# An antibody Fv against sporulation protein YabP

The surface covered by this binder is made largely of strands and their adjoining loops. It offers hydrophobic side chains, exposed backbone groups and a cluster of acidic residues. The target is sporulation protein YabP from a Syntrophomonadaceae bacterium, and the sequence may represent a single domain.

Target sequence: MQTHNLVLTNREFLEVSGVTYVSSFDDREVVLDTGQGSLHVIGEDLNISQLSLDQGNVVIQGKIMCMEYKATAKSMKGKGKSLVNRILK

Starting Fv: VH: EVQLVESGGGLVRPGRSLRLSCTVSGFTFSDYEISWVRQAPGKGLEWISFIITKANGGTKEYAASVKGRFTISRDDSKNIAYLQMNSLKTEDTAVYYCTRPGPTKKGSFKLGPMEVWGQGTTVTVSS VL: DIQMTQSPSSLSASVGDRVTITCRTSQDVRDKLAWYQQKPGKAPKLLIFDASKLQTGVPSRFSGSGSGTVFTLTISSLQPEDFAAYYCQQYRSMLPTFGQGTRLEIK

The two are predicted to dock like this:
């Protein structure tokens, strides 16, 4: 339903939409579940200043150094099971 | 001094509702997250819900055991947090604590550790 | 959800003993782990936070160590007031779960 966007300002404010869950966070890493995969935000002095999961919005502050998408366990389960069901039918 | 005082516990039959209150004093309530933690008789601690500050987006979360039945809320102007408990089950029998984390850097939120605890209020769900 | 497993579940010890309680987590929680003490009929009390930091007002005989998935709480010389239940809790995730508890009894 919700579009996933990233807006990075000065490498110190990262606005993220289309977030379904925050799976972990600390001052060096924030992990967000999105419809496009698990987004790993790596940096220094990271904190979450806005967390509105009803609207799917997260704002991360700090020194942003890396953003990486990884497949989620939930996504991999669904894709694998769906493919197996189609083959067996 | 920093205090959390729970109230609203009691004896209720299964399927009924109760609303717990957590009245806070001695700190600026609007700056802090609030959690509810419960403890069934003879059992361990179970975290059940939190609500973050309005400034940080007001997000609420729930343990799977209560999701869909319990609703956490806060009224910053009254210094009260609430736990609305609907469709109560015997498994919900417990002492309910409200808790607050330690101070955090302005503009961020914190889910633990739980530095301040109330005395608890007892909810008994029995036929 | 991050599963938290404490060992042992219960322990008998004498005043003056050194006691160690272990908490294992199913996922890496870095140093975001706390230890609580609970005496019968009382609310829990924070002892240790961020794995190893002593909360204000807690006696120095309490210490914490560990990182990642294995953590320990140590009481270096057990006192009569230390007989209680002890719980670990992680707060690296949005579901800040507790361990099942360890009951420390006088021998």

The prefixes H: and L: mark the binder's heavy and light chains, and residues without a prefix belong to the target. Numbering is sequential along each chain. Every structure and outcome here comes from computer prediction, with no measurement of binding.

At the outset, CDR-H2 lies along Ser49 to Leu53, CDR-H3 covers Phe25, Asn47, Ile48 and Leu51, and the light chain reaches from Tyr21 to Glu29. Each trial edits the template, meaning the best design so far, and is compared with it.

## Trial 1: L:Arg30Lys

L:Arg30Lys ranks lower than the template. In CDR-L1, the arginine packs against Asp26 and forms salt bridges with Asp26 and Glu29, despite lying near the positive Arg28. Lysine keeps only the bridge to Glu29. H:Lys110 gains packing on Phe25, but L:Arg92 loses its backbone hydrogen bond to that residue. Arginine's broad guanidinium group probably spans neighbouring carboxylates better than lysine's compact ammonium group.

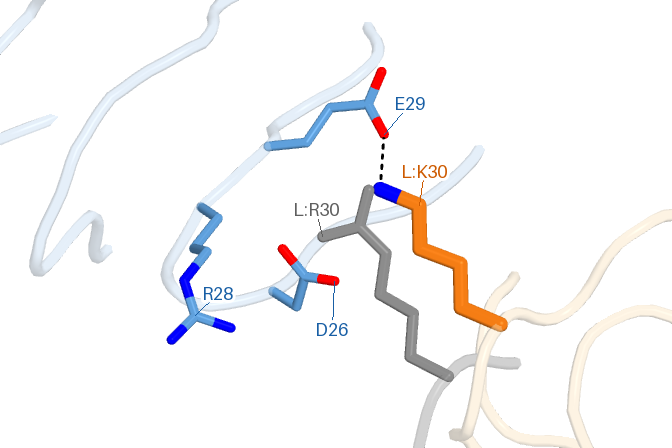
L:Arg30Lys beside Asp26, Arg28 and Glu29, with the old side chain in gray, the new one in orange and target residues in blue. Here and below, any dashes link polar atoms that lie close in one sampled model; the text follows the consensus of the predictions, so the two can differ.

## Trial 2: H:Ile52Phe + H:Phe109Trp

With H:Ile52Phe + H:Phe109Trp, predicted binding is far weaker. In the template, H:Ile52 of CDR-H2 rests on Leu51, while H:Phe109 of CDR-H3 contacts Phe25, Ile48 and Leu51. The variant cannot be placed reliably, so its contacts are unknown. Enlarging both side chains around Leu51 may crowd the site, but neither edit can be blamed individually.

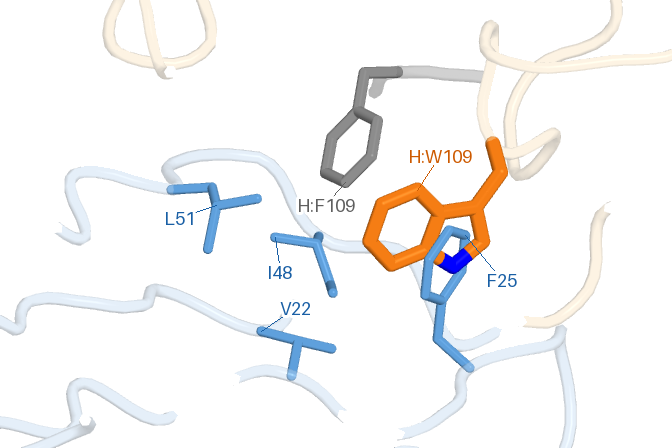
H:Phe109Trp near Val22, Phe25, Ile48 and Leu51, with the variant laid onto the earlier design's pose.

## Trial 3: H:Thr59Val + H:Gly107Glu

The pair H:Thr59Val + H:Gly107Glu is far inferior by the score, and its position on the target is uncertain. H:Thr59 in CDR-H2 packs on Leu51 and Leu53 and hydrogen-bonds to their backbone. Valine has a similar shape but lacks the hydroxyl. H:Gly107 in CDR-H3 only grazes Ile48 and Ser49, and glutamate adds bulk and charge while restricting the loop. Either change could account for the decline.

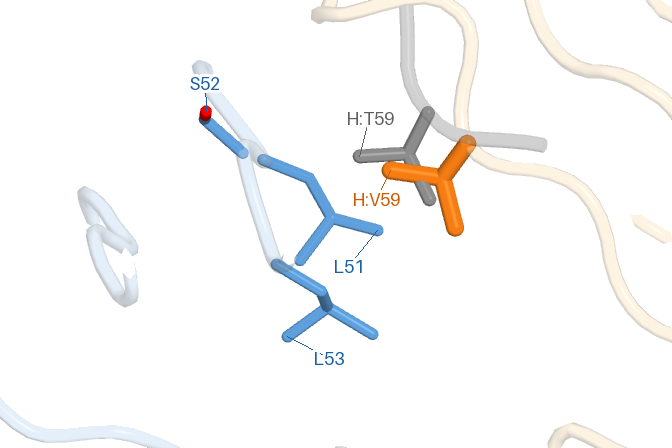
H:Thr59Val beside Leu51, Ser52 and Leu53.

## Trial 4: H:Leu111Tyr + L:Arg92Pro

H:Leu111Tyr + L:Arg92Pro is predicted to bind more weakly. H:Leu111 in CDR-H3 normally lies against Phe25. L:Arg92 in CDR-L3 packs on Ser24, makes a backbone hydrogen bond with Phe25 and pairs with Asp26 and Glu29. Proline has neither a charge nor a backbone NH, and tyrosine needs more room than leucine. With no dependable pose for the variant, these remain possible explanations only.

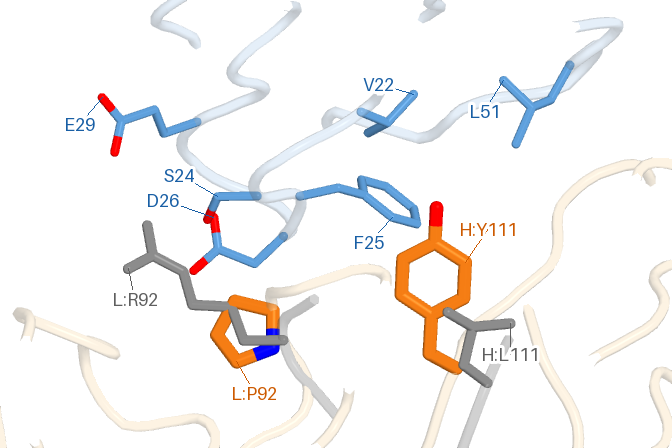
L:Arg92Pro and H:Leu111Tyr with Val22, Ser24, Phe25, Asp26, Glu29 and Leu51.

## Trial 5: H:Phe109Trp + L:Arg30Gln

Combining H:Phe109Trp + L:Arg30Gln gives a design that ranks lower. The binder shifts on the target. Tryptophan packs on Ile48 and Leu51 and gains a backbone hydrogen bond with Ile48, but no longer covers Phe25. Glutamine replaces the salt bridges of L:Arg30 with a hydrogen bond to Asp26. H:Lys110 moves onto Phe25, L:Arg92 loses its backbone bond there, and L:Met94 leaves Leu51. Lost charge pairing is a plausible cause, consistent with trial 1, although the edits are not separated.

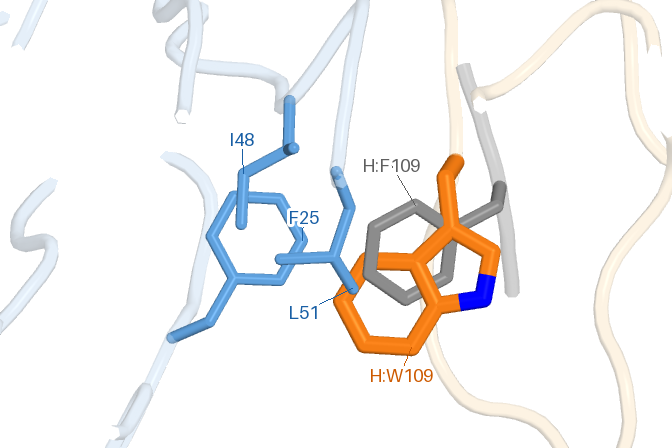
H:Phe109Trp with Phe25, Ile48 and Leu51.

## Trial 6: H:Phe109Trp + L:Met94Leu

H:Phe109Trp + L:Met94Leu ranks higher and becomes the template. Here tryptophan retains phenylalanine's packing on Phe25, Ile48 and Leu51 and adds a backbone hydrogen bond with Ile48. In CDR-L3, leucine keeps methionine's contacts with Tyr21 and Val22 but gives up Leu51. L:Lys32 gains a salt bridge to Asp27, while H:Thr59 loses hold of Leu53 and L:Arg30 stops packing on Asp26.

The shorter leucine may leave room for the large indole, though the credit belongs to the pair. The same tryptophan appears in trials 2 and 5, showing how much an outcome depends on the accompanying edit.

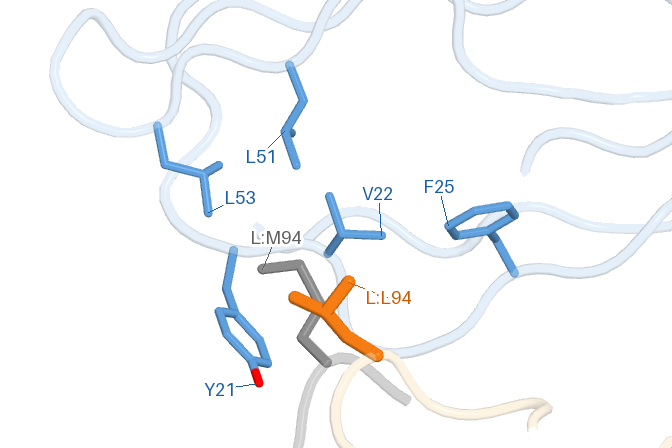
L:Met94Leu among Tyr21, Val22, Phe25, Leu51 and Leu53.

## Trial 7: H:Lys110Arg + L:Leu95Gln

For H:Lys110Arg + L:Leu95Gln, predicted binding is stronger, and both edits are carried forward. The CDR-H3 lysine packs only on Asn47. Arginine also reaches Phe25 and Asp27, hydrogen-bonds to the backbone of Asp45 and Leu46, and forms a salt bridge with Asp45. Position L:95 in CDR-L3 merely brushes Tyr21 with either side chain. Elsewhere, the framework residue H:Glu61 gains packing and a hydrogen bond with Tyr21, and L:Arg92 settles against Ser24. The contacts suggest that the flat, donor-rich guanidinium matters most, but a contribution from glutamine cannot be excluded.

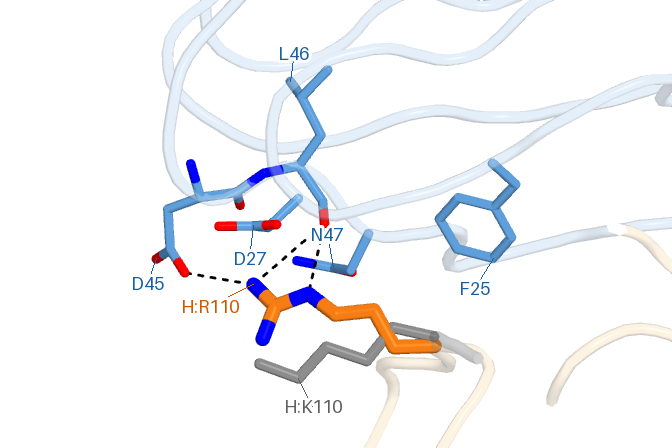
H:Lys110Arg with Phe25, Asp27, Asp45, Leu46 and Asn47.

## Trial 8: H:Leu111Phe + L:Arg92Ile

H:Leu111Phe + L:Arg92Ile ranks far lower. Phenylalanine packs on Phe25 just as leucine does. Isoleucine preserves the Ser24 contact and the backbone bond with Phe25, but loses Asp26 and Glu29. Although L:Leu94 gains Leu51, H:Trp109 loses its backbone bond with Ile48 and H:Arg110 loses its polar links to Asp45. Removing a positive charge from the acidic cluster is a likely cost, and the larger ring may also disturb CDR-H3.

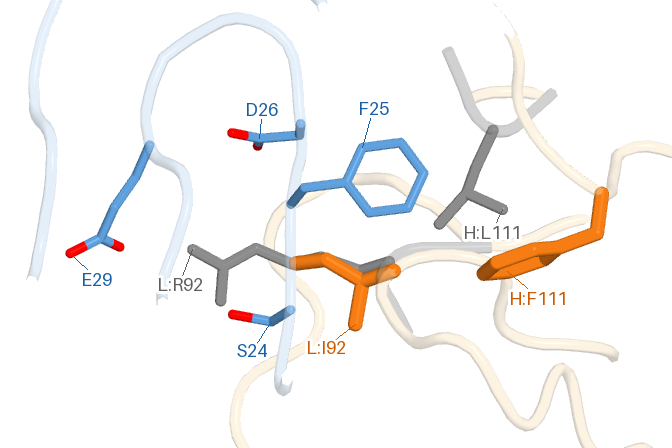
L:Arg92Ile and H:Leu111Phe beside Ser24, Phe25, Asp26 and Glu29.

## Trial 9: L:Leu94Ile

The single edit L:Leu94Ile is inferior by the score. Both isomers pack on Tyr21 and Val22, so the direct contacts do not explain the difference. However, H:Glu61 parts from Tyr21, and H:Arg110 loses its hydrogen bond to the Asp45 backbone. Branching closer to the main chain may subtly change how the binder sits.

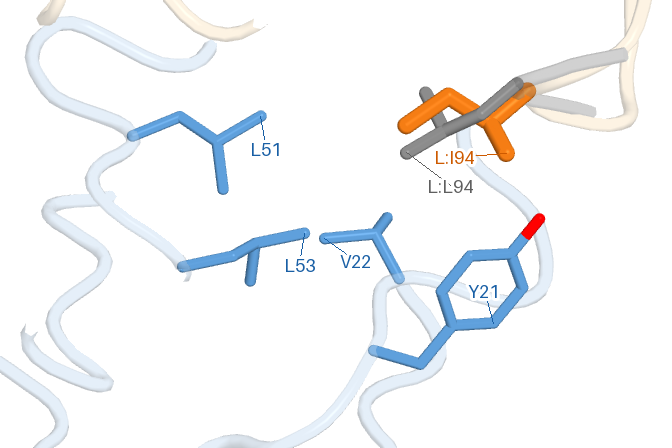
L:Leu94Ile near Tyr21, Val22, Leu51 and Leu53.

## Trial 10: H:Asn56Lys + L:Arg92Val

H:Asn56Lys + L:Arg92Val is predicted to bind much more weakly. H:Asn56 in CDR-H2 packs on Ser49 and hydrogen-bonds to its backbone, whereas lysine keeps only the main-chain bond with Leu51. Valine likewise retains only the main-chain bond with Phe25, giving up Ser24, Asp26 and Glu29. H:Glu61 leaves Tyr21, L:Leu94 gains Leu51, and H:Trp109 bonds to the Ile48 backbone through its side chain instead of its main chain. Backbone pairing alone seems insufficient at the edited positions, though their shares of the loss are unknown.

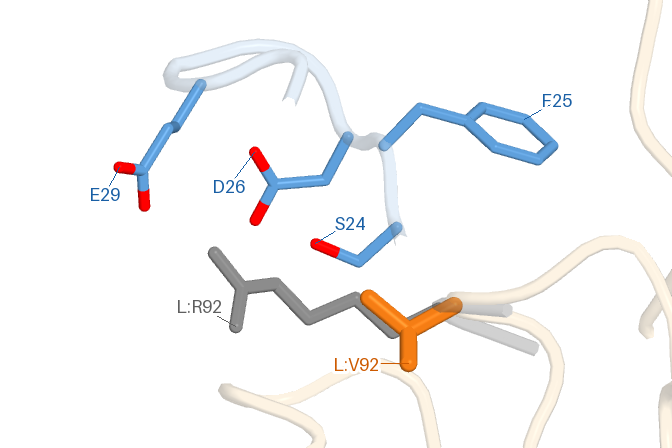
L:Arg92Val with Ser24, Phe25, Asp26 and Glu29.

## Trial 11: H:Trp109Tyr

After H:Trp109Tyr, predicted binding is far weaker. Tyrosine still packs on Phe25, Ile48 and Leu51, but the backbone bond with Ile48 disappears. So do the hydrogen bond from H:Glu61 to Tyr21 and the polar links from H:Arg110 to Asp45. The indole may hold CDR-H3 in a more favorable position, and tyrosine's hydroxyl may be poorly suited to these hydrophobic surroundings.

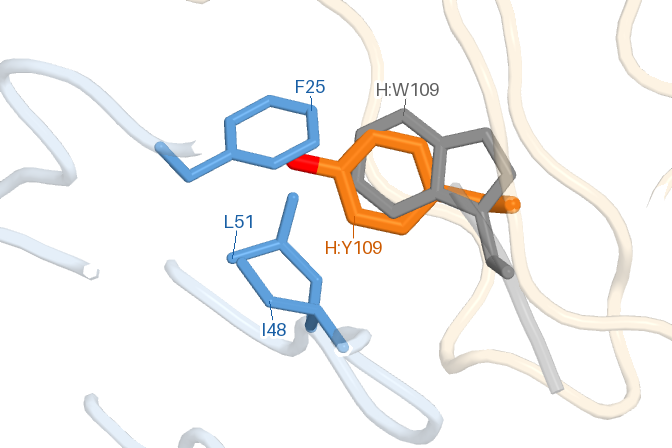
H:Trp109Tyr with Phe25, Ile48 and Leu51.

## Trial 12: H:Gly58Arg

H:Gly58Arg ranks about level with the template and is not kept. This CDR-H2 glycine makes only glancing contact with Leu51, and arginine finds no consistent partner. The new side chain probably lies outside the interface, where its charge has little effect.

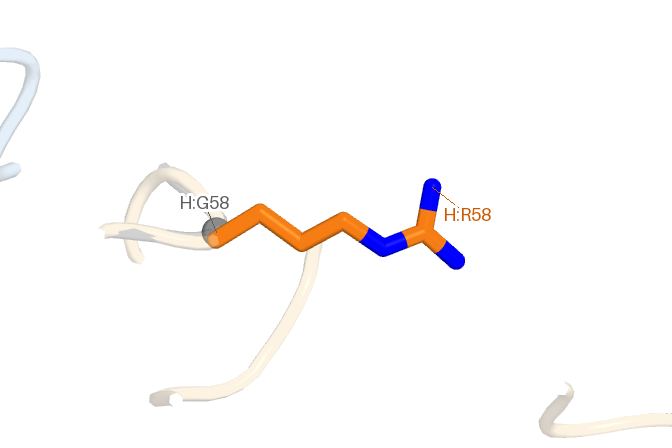
H:Gly58Arg, with no target residue close enough to be drawn.

## Trial 13: H:Arg110Asn

With H:Arg110Asn, the design ranks lower. Asparagine maintains none of arginine's contacts with Phe25, Asp27, Asp45, Leu46 and Asn47. H:Trp109 again switches to a side-chain bond with the Ile48 backbone, L:Arg92 gains packing on Phe25, and L:Arg30 moves off Arg28. This isolated edit supports the value of arginine here, presumably because a short, neutral amide lacks both its reach and its charge.

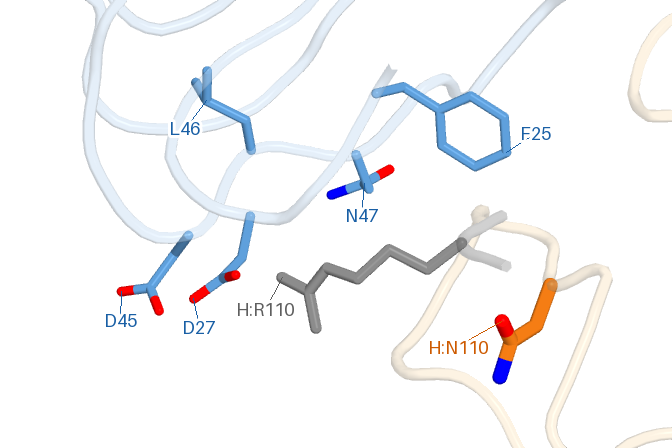
H:Arg110Asn with Phe25, Asp27, Asp45, Leu46 and Asn47.

## Trial 14: H:Asn56Leu + H:Arg110Lys

The variant H:Asn56Leu + H:Arg110Lys is inferior by the score. Leucine keeps the packing on Ser49 and the main-chain bond with Leu51, but cannot supply asparagine's side-chain hydrogen bond. Lysine touches only Asn47, as it did before trial 7, and H:Ser108 trades packing on Asn47 for a hydrogen bond. Positive charge alone does not appear to reproduce arginine's network, although either edit may lower the rank.

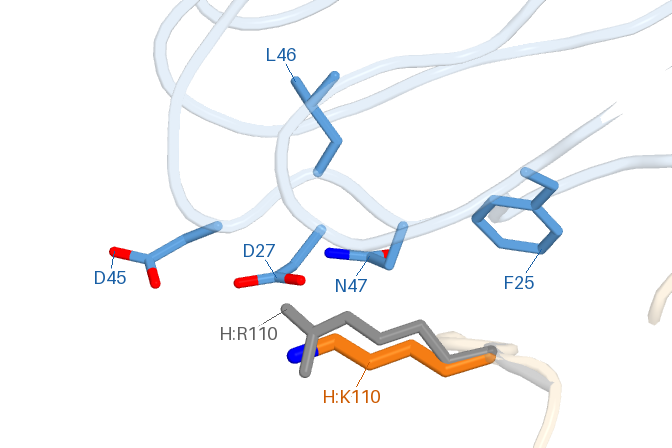
H:Arg110Lys with Phe25, Asp27, Asp45, Leu46 and Asn47.

## Trial 15: H:Ser108Leu

H:Ser108Leu is predicted to bind more tightly and becomes the template. The CDR-H3 serine packs only on Asn47, while leucine extends across Asn47, Ser49 and Gln61. H:Arg110 gains a hydrogen bond to Asn47 and loses the one to the Asp45 backbone. The benefit probably comes from covering more of the strand surface, since even polar residues offer carbon atoms for packing.

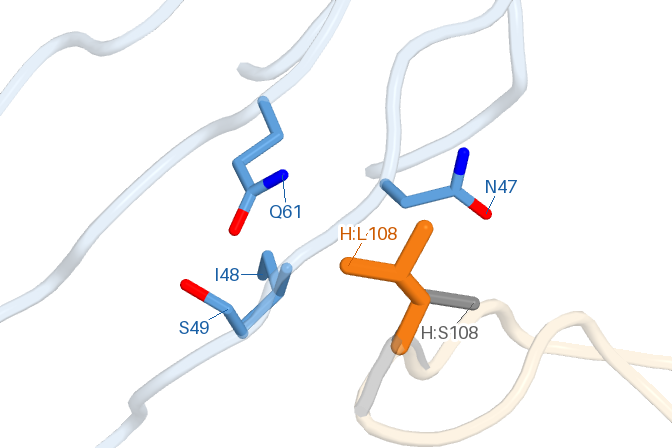
H:Ser108Leu with Asn47, Ile48, Ser49 and Gln61.

## Trial 16: H:Leu108Phe + H:Trp109Phe

H:Leu108Phe + H:Trp109Phe ranks lower. At H:108, phenylalanine reaches the same residues as leucine. At H:109, it keeps Phe25, Leu51 and the backbone bond with Ile48, but no longer packs on Ile48. H:Arg110 also leaves Asp27. H:Thr59 regains its bond to the Leu53 backbone, and L:Asp31 moves away from the like-charged Asp27, without offsetting the decline. The smaller ring at H:109 may underfill its site, though an effect of H:Phe108 remains possible.

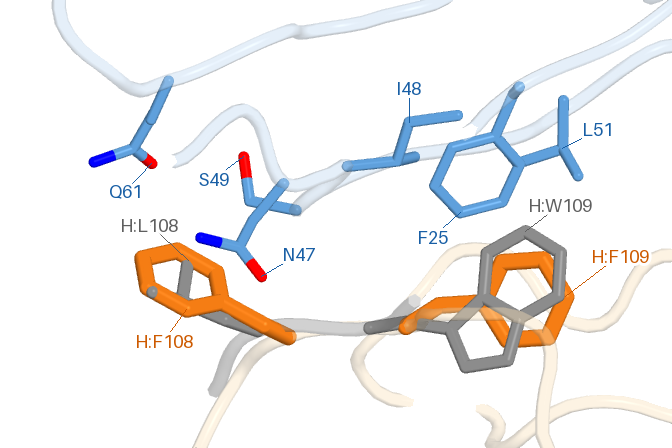
H:Trp109Phe and H:Leu108Phe with Phe25, Asn47, Ile48, Ser49, Leu51 and Gln61.

## The resulting design

The best design is that of trial 15, carrying H:Ser108Leu + H:Phe109Trp + H:Lys110Arg + L:Met94Leu + L:Leu95Gln. It ranks far higher than the start, and its interface is predicted with confidence.

Final Fv: VH: EVQLVESGGGLVRPGRSLRLSCTVSGFTFSDYEISWVRQAPGKGLEWISFIITKANGGTKEYAASVKGRFTISRDDSKNIAYLQMNSLKTEDTAVYYCTRPGPTKKGLWRLGPMEVWGQGTTVTVSS VL: DIQMTQSPSSLSASVGDRVTITCRTSQDVRDKLAWYQQKPGKAPKLLIFDASKLQTGVPSRFSGSGSGTVFTLTISSLQPEDFAAYYCQQYRSLQPTFGQGTRLEIK

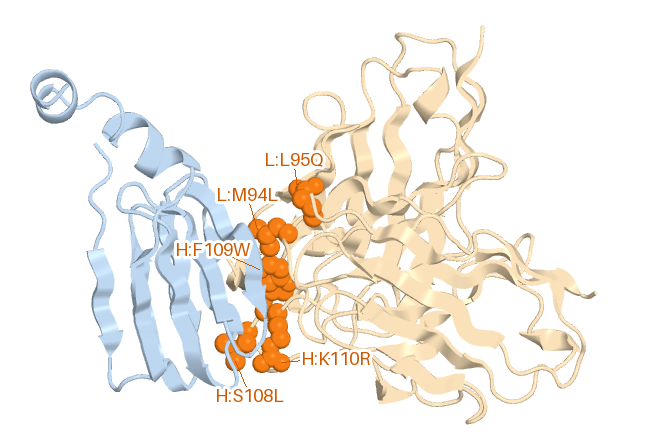
The whole final complex, with the target in pale blue, the binder in pale orange and side chains that differ from the start as orange spheres.

## What this target wants from a binder

The predictions favor a large hydrophobic group over Phe25, Ile48 and Leu51, best supplied here by H:Trp109, with H:Ile52 and H:Leu111 packing alongside. Leucine suits both H:108, over Asn47, Ser49 and Gln61, and L:94, against Tyr21 and Val22.

Around this core, they favor arginines that face acidic partners: L:Arg30 and L:Arg92 at Asp26 and Glu29, and H:Arg110 at Asp45. L:Lys32 and H:Lys105 add salt bridges to Asp27 and Asp45. The small polar H:Asn56 and H:Thr59 engage the exposed backbone at Ser49 and Leu51, while H:Glu61 holds Tyr21.

The clearest changes to avoid, because they rank lower on their own, are lysine at L:30, isoleucine at L:94, tyrosine at H:109 and asparagine at H:110. Paired edits also argue, less directly, against nonpolar residues at L:92, replacing H:Asn56 or H:Thr59, and placing aromatic rings at H:52 or H:111. Even a conservative substitution needs to preserve the shape and hydrogen bonding that its site uses.